Student: How can an antibody grip a site that mixes opposite charges with greasy side chains and bare loop backbone? The target is a bacterial cupin type-2 domain-containing protein.

Target sequence: MKISANKLLQQIPGAITENWPMGERFARGLNHGSMSVELYAPQNEDPQKPHDQDELYFIIEGSSLLLIEDSEFECAPGDAFFVKAGQAHHFFKFSEDFKTWVVFWGPMGGEADLP

Starting antibody Fv: VH: QVQLVQSGAEVKKPGASVKVSCKAFGYTFTDDYIHWVRQAPGQGLEWVGWINPLNGNTNYAQKFQGRVTMTRDTSISTAYMELSRLRSDDTAVYYCARTGRHSGRLYIWGQGTMVTVSS VL: DIQMTQSPSSVSASVGDRVTIACRASESVSILLNWYQQRPGKAPQLLIYAASYLHSGVPSRFSGSGSGTDFTLTINSLQPEDFATYYCQQHFRDVATFGGGTKLEIK

Tutor: It has to cover nonpolar surface without burying unpartnered polar groups. Here the target's strands present Arg28, Glu38 and Phe104, while its loops include Lys49 to Gln53 and Pro107 to Gly109. Numbering is sequential along each chain. All the structures and binding outcomes are computed predictions, not measurements.

Student: What happens with VH T30R and VL Y49I?

Tutor: VH Thr30 only grazes target Arg28, and VL Tyr49, in the framework, rests against target Lys49. This candidate is expected to be a weaker binder, so the starting design remains the current lead. Its placement on the target is too uncertain to reveal new contacts or which mutation is responsible.

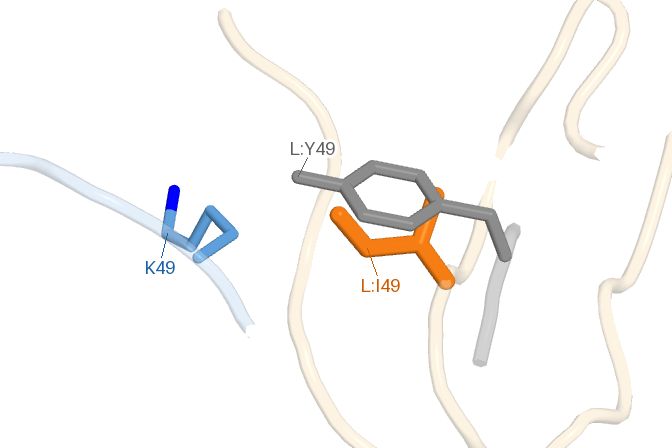
VL Y49I beside target Lys49, with the old side chain gray, the new one orange and the target blue. Each close-up shows one of several predicted models, with close polar atoms joined by dashes; some don't hold up in repeat predictions, and the text doesn't count them.

Student: And VL S30G with VL H91I?

Tutor: VL Ser30 in CDR-L1 has no lasting target contact, while VL His91 in CDR-L3 lies against target Asp52. The modelled interface improves, and this becomes the current lead. VL Ile91 touches both Asp52 and Met108 of the target, while VL Leu32 gives up Met108 and VL Gly30 stays uninvolved. A hydrophobic neighbour plausibly suits the methionine, though either mutation could contribute.

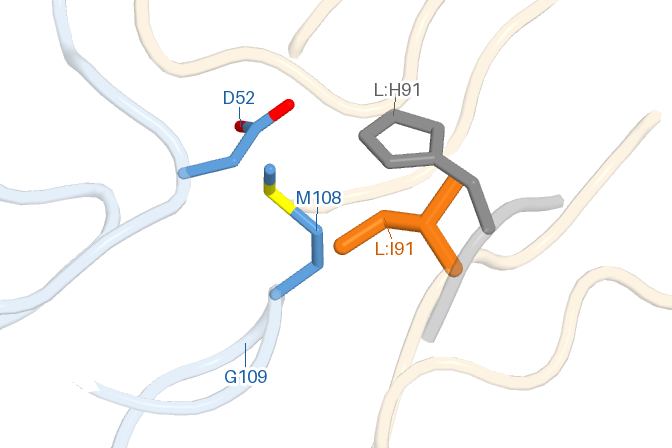
VL H91I with target Asp52, Met108 and Gly109.

Student: What about VL Y53T with VL I91V?

Tutor: VL Tyr53 in CDR-L2 covers target Lys49 and Pro50, and VL Ile91 meets target Asp52 and Met108. The predicted effect is strongly negative, so neither is kept. No reliable binding arrangement emerges. Both side chains shrink, which may leave these loops poorly covered.

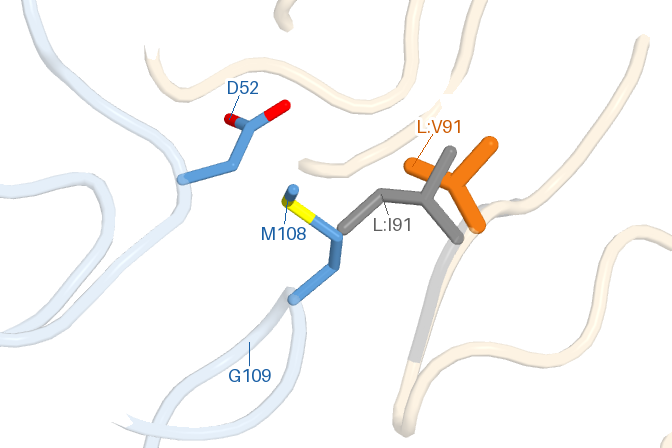
VL I91V near target Asp52, Met108 and Gly109.

Student: How do VH H102N and VL L32R fare?

Tutor: VH His102 in CDR-H3 hydrogen-bonds to target Glu38 and Gln53, nestles against His51 and Phe104, and pairs backbones with Asp52. VL Leu32 in CDR-L1 touches target Ala85, Gly86 and Gly109. The modelled interface deteriorates sharply, and the current lead stands. The new contacts are uncertain, but asparagine lacks the ring, and arginine brings bulk and charge to a small, uncharged patch. Either could hurt.

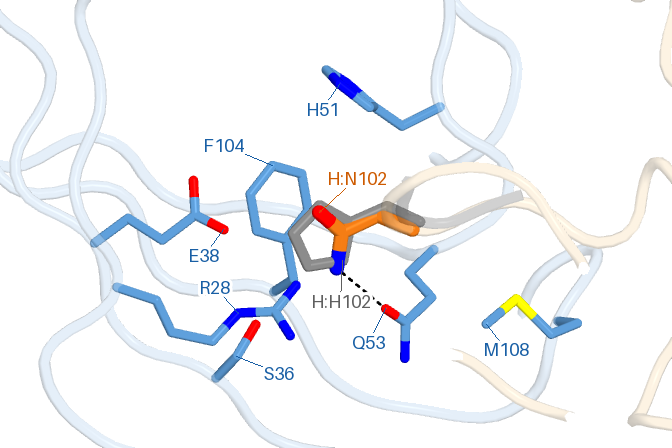
VH H102N among target residues including Glu38, His51, Gln53 and Phe104.

Student: What comes of VH T99S with VL V95I?

Tutor: Neither VH Thr99 in CDR-H3 nor VL Val95 in CDR-L3 consistently touches the target. The candidate is expected to be a stronger binder and becomes the current lead. The new residues make no steady contact either. Elsewhere, VL Ile31 gains target Pro50, and VL Leu32 replaces VL Ile91 against target Asp52. VH Arg101 approaches the like-charged target Arg28 and loses its hydrogen bond to target His51, as VH Ser103 does with target Asp52. These mixed shifts don't explain the gain.

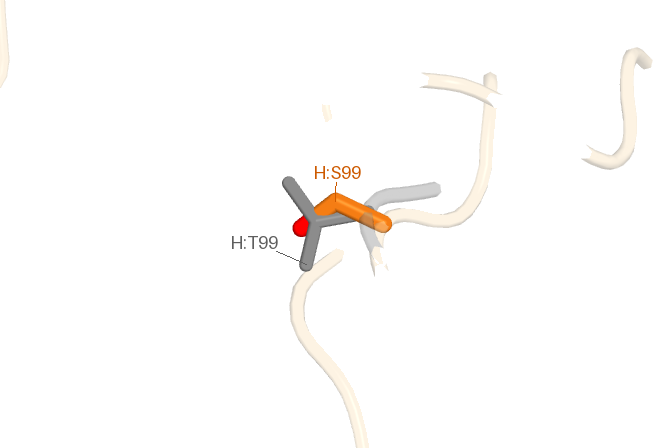
VH T99S, with no target residue near enough to draw.

Student: Suppose the mutations are VH D31I and VL D94W?

Tutor: VH Asp31 in CDR-H1 forms a salt bridge with target Arg28. VL Asp94 in CDR-L3 sits against target Pro107 and hydrogen-bonds to the Met108 backbone. A much weaker binder is predicted, and both are dropped. The complex is poorly defined, but isoleucine cannot pair with a charge, and tryptophan cannot accept a hydrogen bond as aspartate does, so either loss may matter.

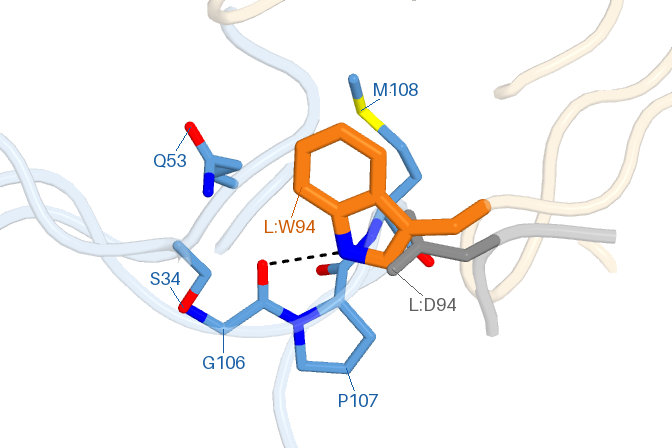
VL D94W with target residues including Gly106, Pro107 and Met108.

Student: And VL F92I with VL D94L?

Tutor: VL Phe92 in CDR-L3 lies over target Gly109, next to where VL Asp94 holds the same loop. The predicted effect is heavily negative, leaving the current lead in place. Without a dependable structure, I can only infer that branched aliphatic groups substitute poorly for a flat ring, a hydrogen-bond acceptor, or both.

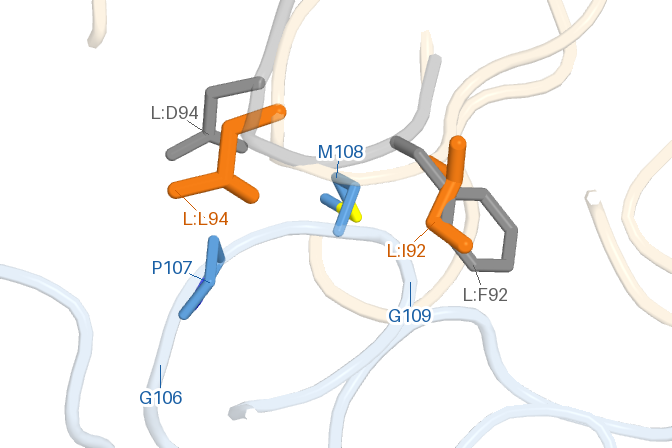
VL F92I and D94L laid onto the earlier design's pose, beside target Gly106 to Gly109.

Student: What about restoring starting residues with VL G30S and VL I91H?

Tutor: VL Gly30 has no regular partner, and VL Ile91 now touches target Met108. The modelled interface deteriorates greatly, so glycine and isoleucine stay. VL Ser30 remains uninvolved, VL His91 returns to target Asp52, and VL Leu32 leaves target Ala85 and Gly86 for Met108. Perhaps isoleucine covers the methionine and frees the leucine for that other patch, although the two mutations are again unseparated.

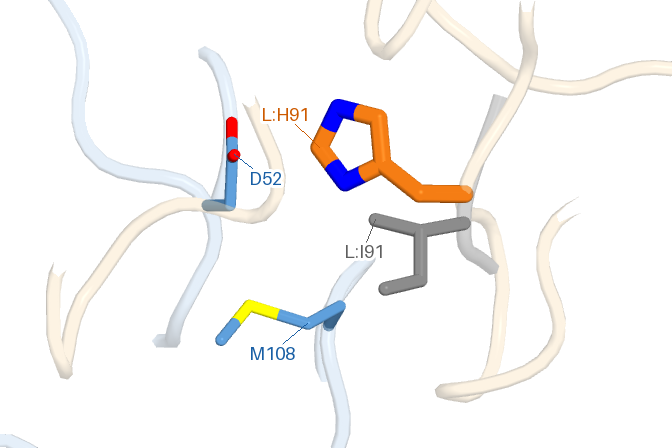
VL I91H with target Asp52 and Met108.

Student: How does VH H102I with VL F92L compare?

Tutor: VH His102 hydrogen-bonds to target Glu38 and Gln53, and VL Phe92 covers target Gly109. This candidate is expected to be a far weaker binder and is set aside. Its contacts cannot be assigned reliably. Isoleucine's side chain makes no hydrogen bonds and both rings disappear, which offers several possible causes.

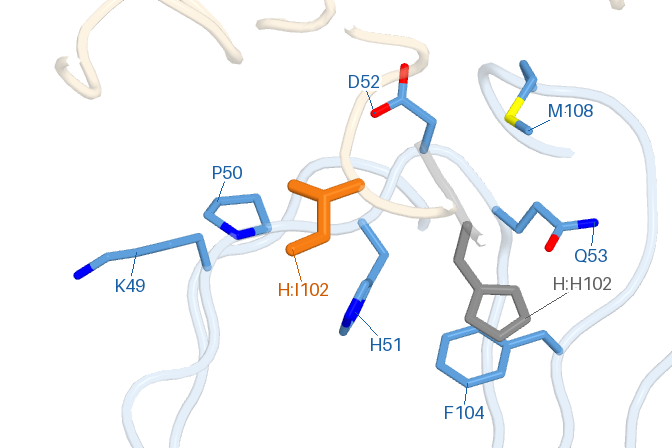
VH H102I laid onto the earlier design's pose, near target His51, Asp52, Gln53 and Phe104.

Student: And VH H102S with VH S103F?

Tutor: Beside the hydrogen-bonding VH His102, VH Ser103 just brushes target Asp52 and Met108. The predicted effect is strongly negative, and neither is carried forward. No trustworthy placement results. Serine may be too short to reach the histidine's partners, and phenylalanine may crowd the target loops.

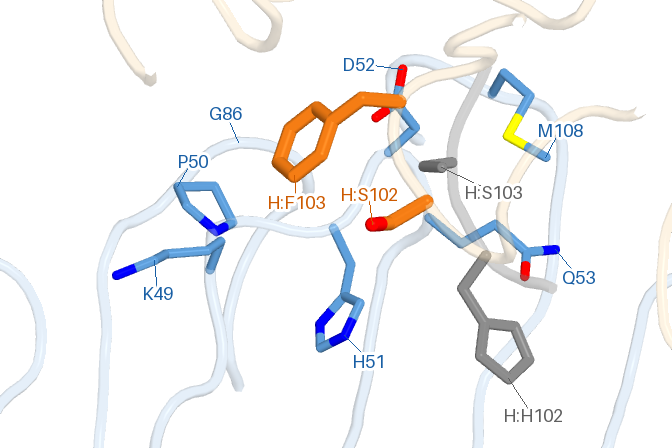
VH H102S and S103F laid onto the earlier design's pose, near target His51, Asp52, Gln53 and Met108.

Student: What do VH N57H and VH H102Q do?

Tutor: VH Asn57 in CDR-H2 skims target Gly33, while VH His102 engages target Glu38, Phe104 and His51 to Gln53. The modelled interface deteriorates markedly, so the current lead holds. VH His57 finds no steady partner. VH Gln102 hydrogen-bonds to target Ser36 and Glu38 and retains Phe104 and the Asp52 backbone, but loses His51 and Gln53. Polarity alone may not replace the ring's shape, though VH N57H could share the blame.

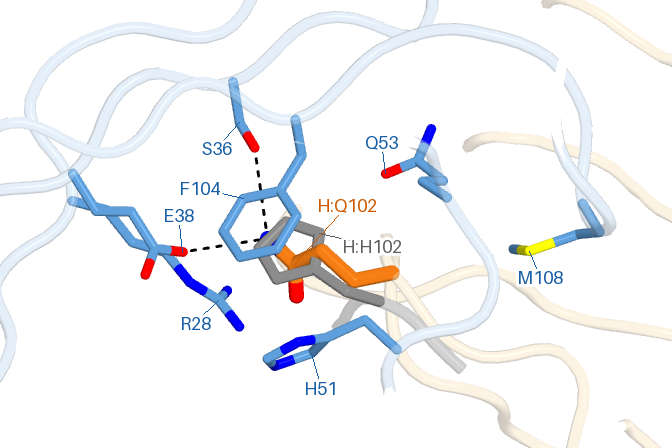
VH H102Q among target residues including Ser36, Glu38, His51, Gln53 and Phe104.

Student: What about VH L54I with VL Y49D?

Tutor: VH Leu54 in CDR-H2 leans on target Asn31, and VL Tyr49 on target Lys49. The predicted effect is roughly neutral, and the current lead is retained. VH Ile54 keeps the same contact, while VL Asp49 scarcely reaches the lysine. Charge attraction might offset lost packing, but no salt bridge appears.

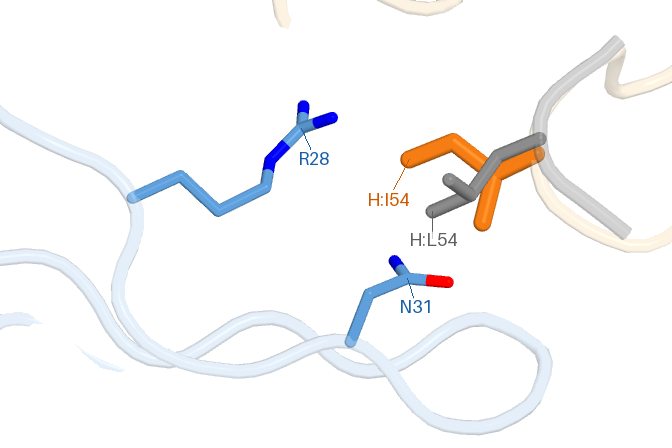
VH L54I with target Arg28 and Asn31.

Student: And VL Y49H with VL I91V?

Tutor: VL Tyr49 and VL Ile91 contact target Lys49 and Met108 respectively. A much weaker binder is expected, so both mutations are discarded. The binding geometry is unresolved. Both candidates containing VL Val91 fare badly, hinting that isoleucine's extra carbon matters, but each also replaces a tyrosine.

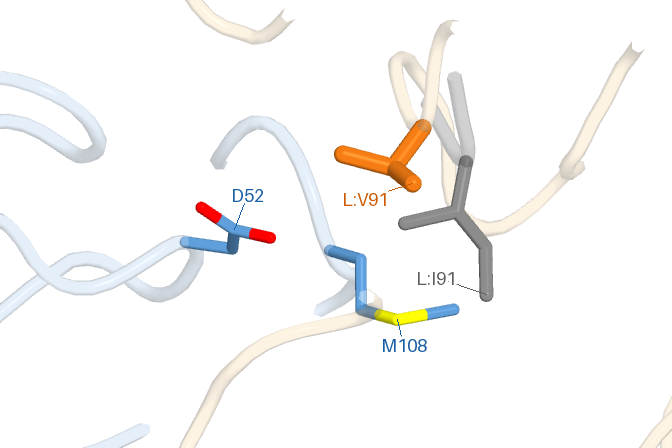
VL I91V beside target Asp52 and Met108.

Student: What happens with VH N52D and VH R105Y?

Tutor: VH Asn52 in CDR-H2 lightly touches target Gly33, and VH Arg105 in CDR-H3 has no persistent contact. The predicted effect is positive, making this the current lead. VH Asp52 still only grazes the glycine and VH Tyr105 stays uninvolved, but VH His102 gains a hydrogen bond to target Ser36. The benefit may be indirect, through loop positioning or reduced positive charge, and cannot be assigned to either mutation.

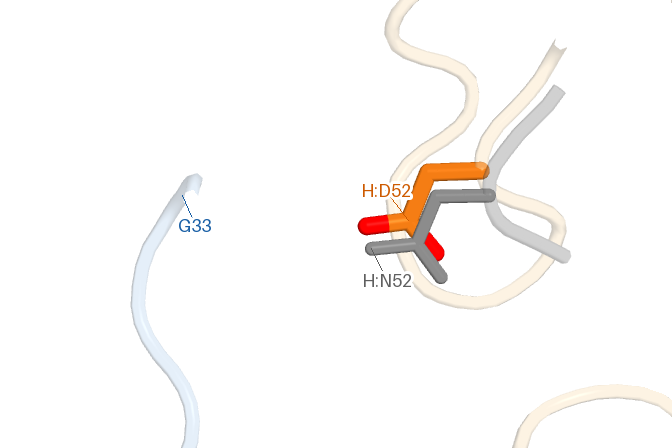
VH N52D near target Gly33.

Student: Which design comes out best overall?

Tutor: That one, carrying VH N52D, T99S and R105Y with VL S30G, H91I and V95I. It is expected to be a far stronger binder than the start, and its interface is confidently modelled.

Final sequence: VH: QVQLVQSGAEVKKPGASVKVSCKAFGYTFTDDYIHWVRQAPGQGLEWVGWIDPLNGNTNYAQKFQGRVTMTRDTSISTAYMELSRLRSDDTAVYYCARSGRHSGYLYIWGQGTMVTVSS VL: DIQMTQSPSSVSASVGDRVTIACRASESVGILLNWYQQRPGKAPQLLIYAASYLHSGVPSRFSGSGSGTDFTLTINSLQPEDFATYYCQQIFRDIATFGGGTKLEIK

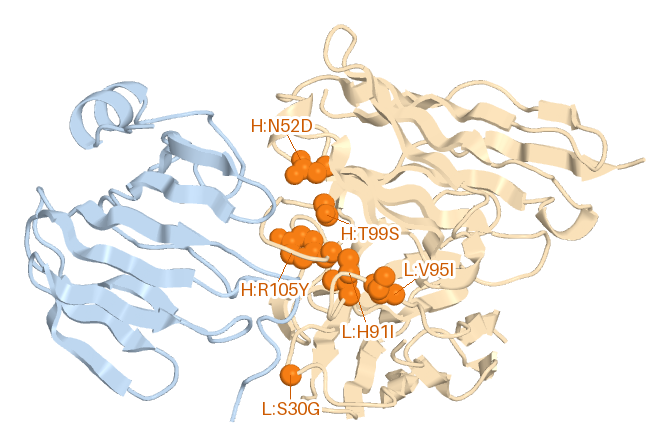
The final complex, with the target pale blue, the binder pale orange and side chains that differ from the start as orange spheres.

Student: So what does this target want from a binder?

Tutor: The predictions favor histidine at VH 102, a polar ring that hydrogen-bonds to target Ser36, Glu38 and Gln53 while fitting against His51 and Phe104. They favor aspartate at VH 31 for target Arg28, and at VL 94 for the target Met108 backbone. Around these, they favor nonpolar and aromatic cover of the target's loops: VL Ile91 on Met108, VL Phe92 on Gly109, VL Leu32 on Ala85 and Gly86, and VL Tyr53 on Lys49 and Pro50. Mutations with little direct contact can also help.

Because mutations come in pairs, each individual preference is an inference. Still, the predictions argue against replacing that histidine, making those aspartates hydrophobic, shrinking VL 53, 91 or 92, or putting a bulky charge at VL 32.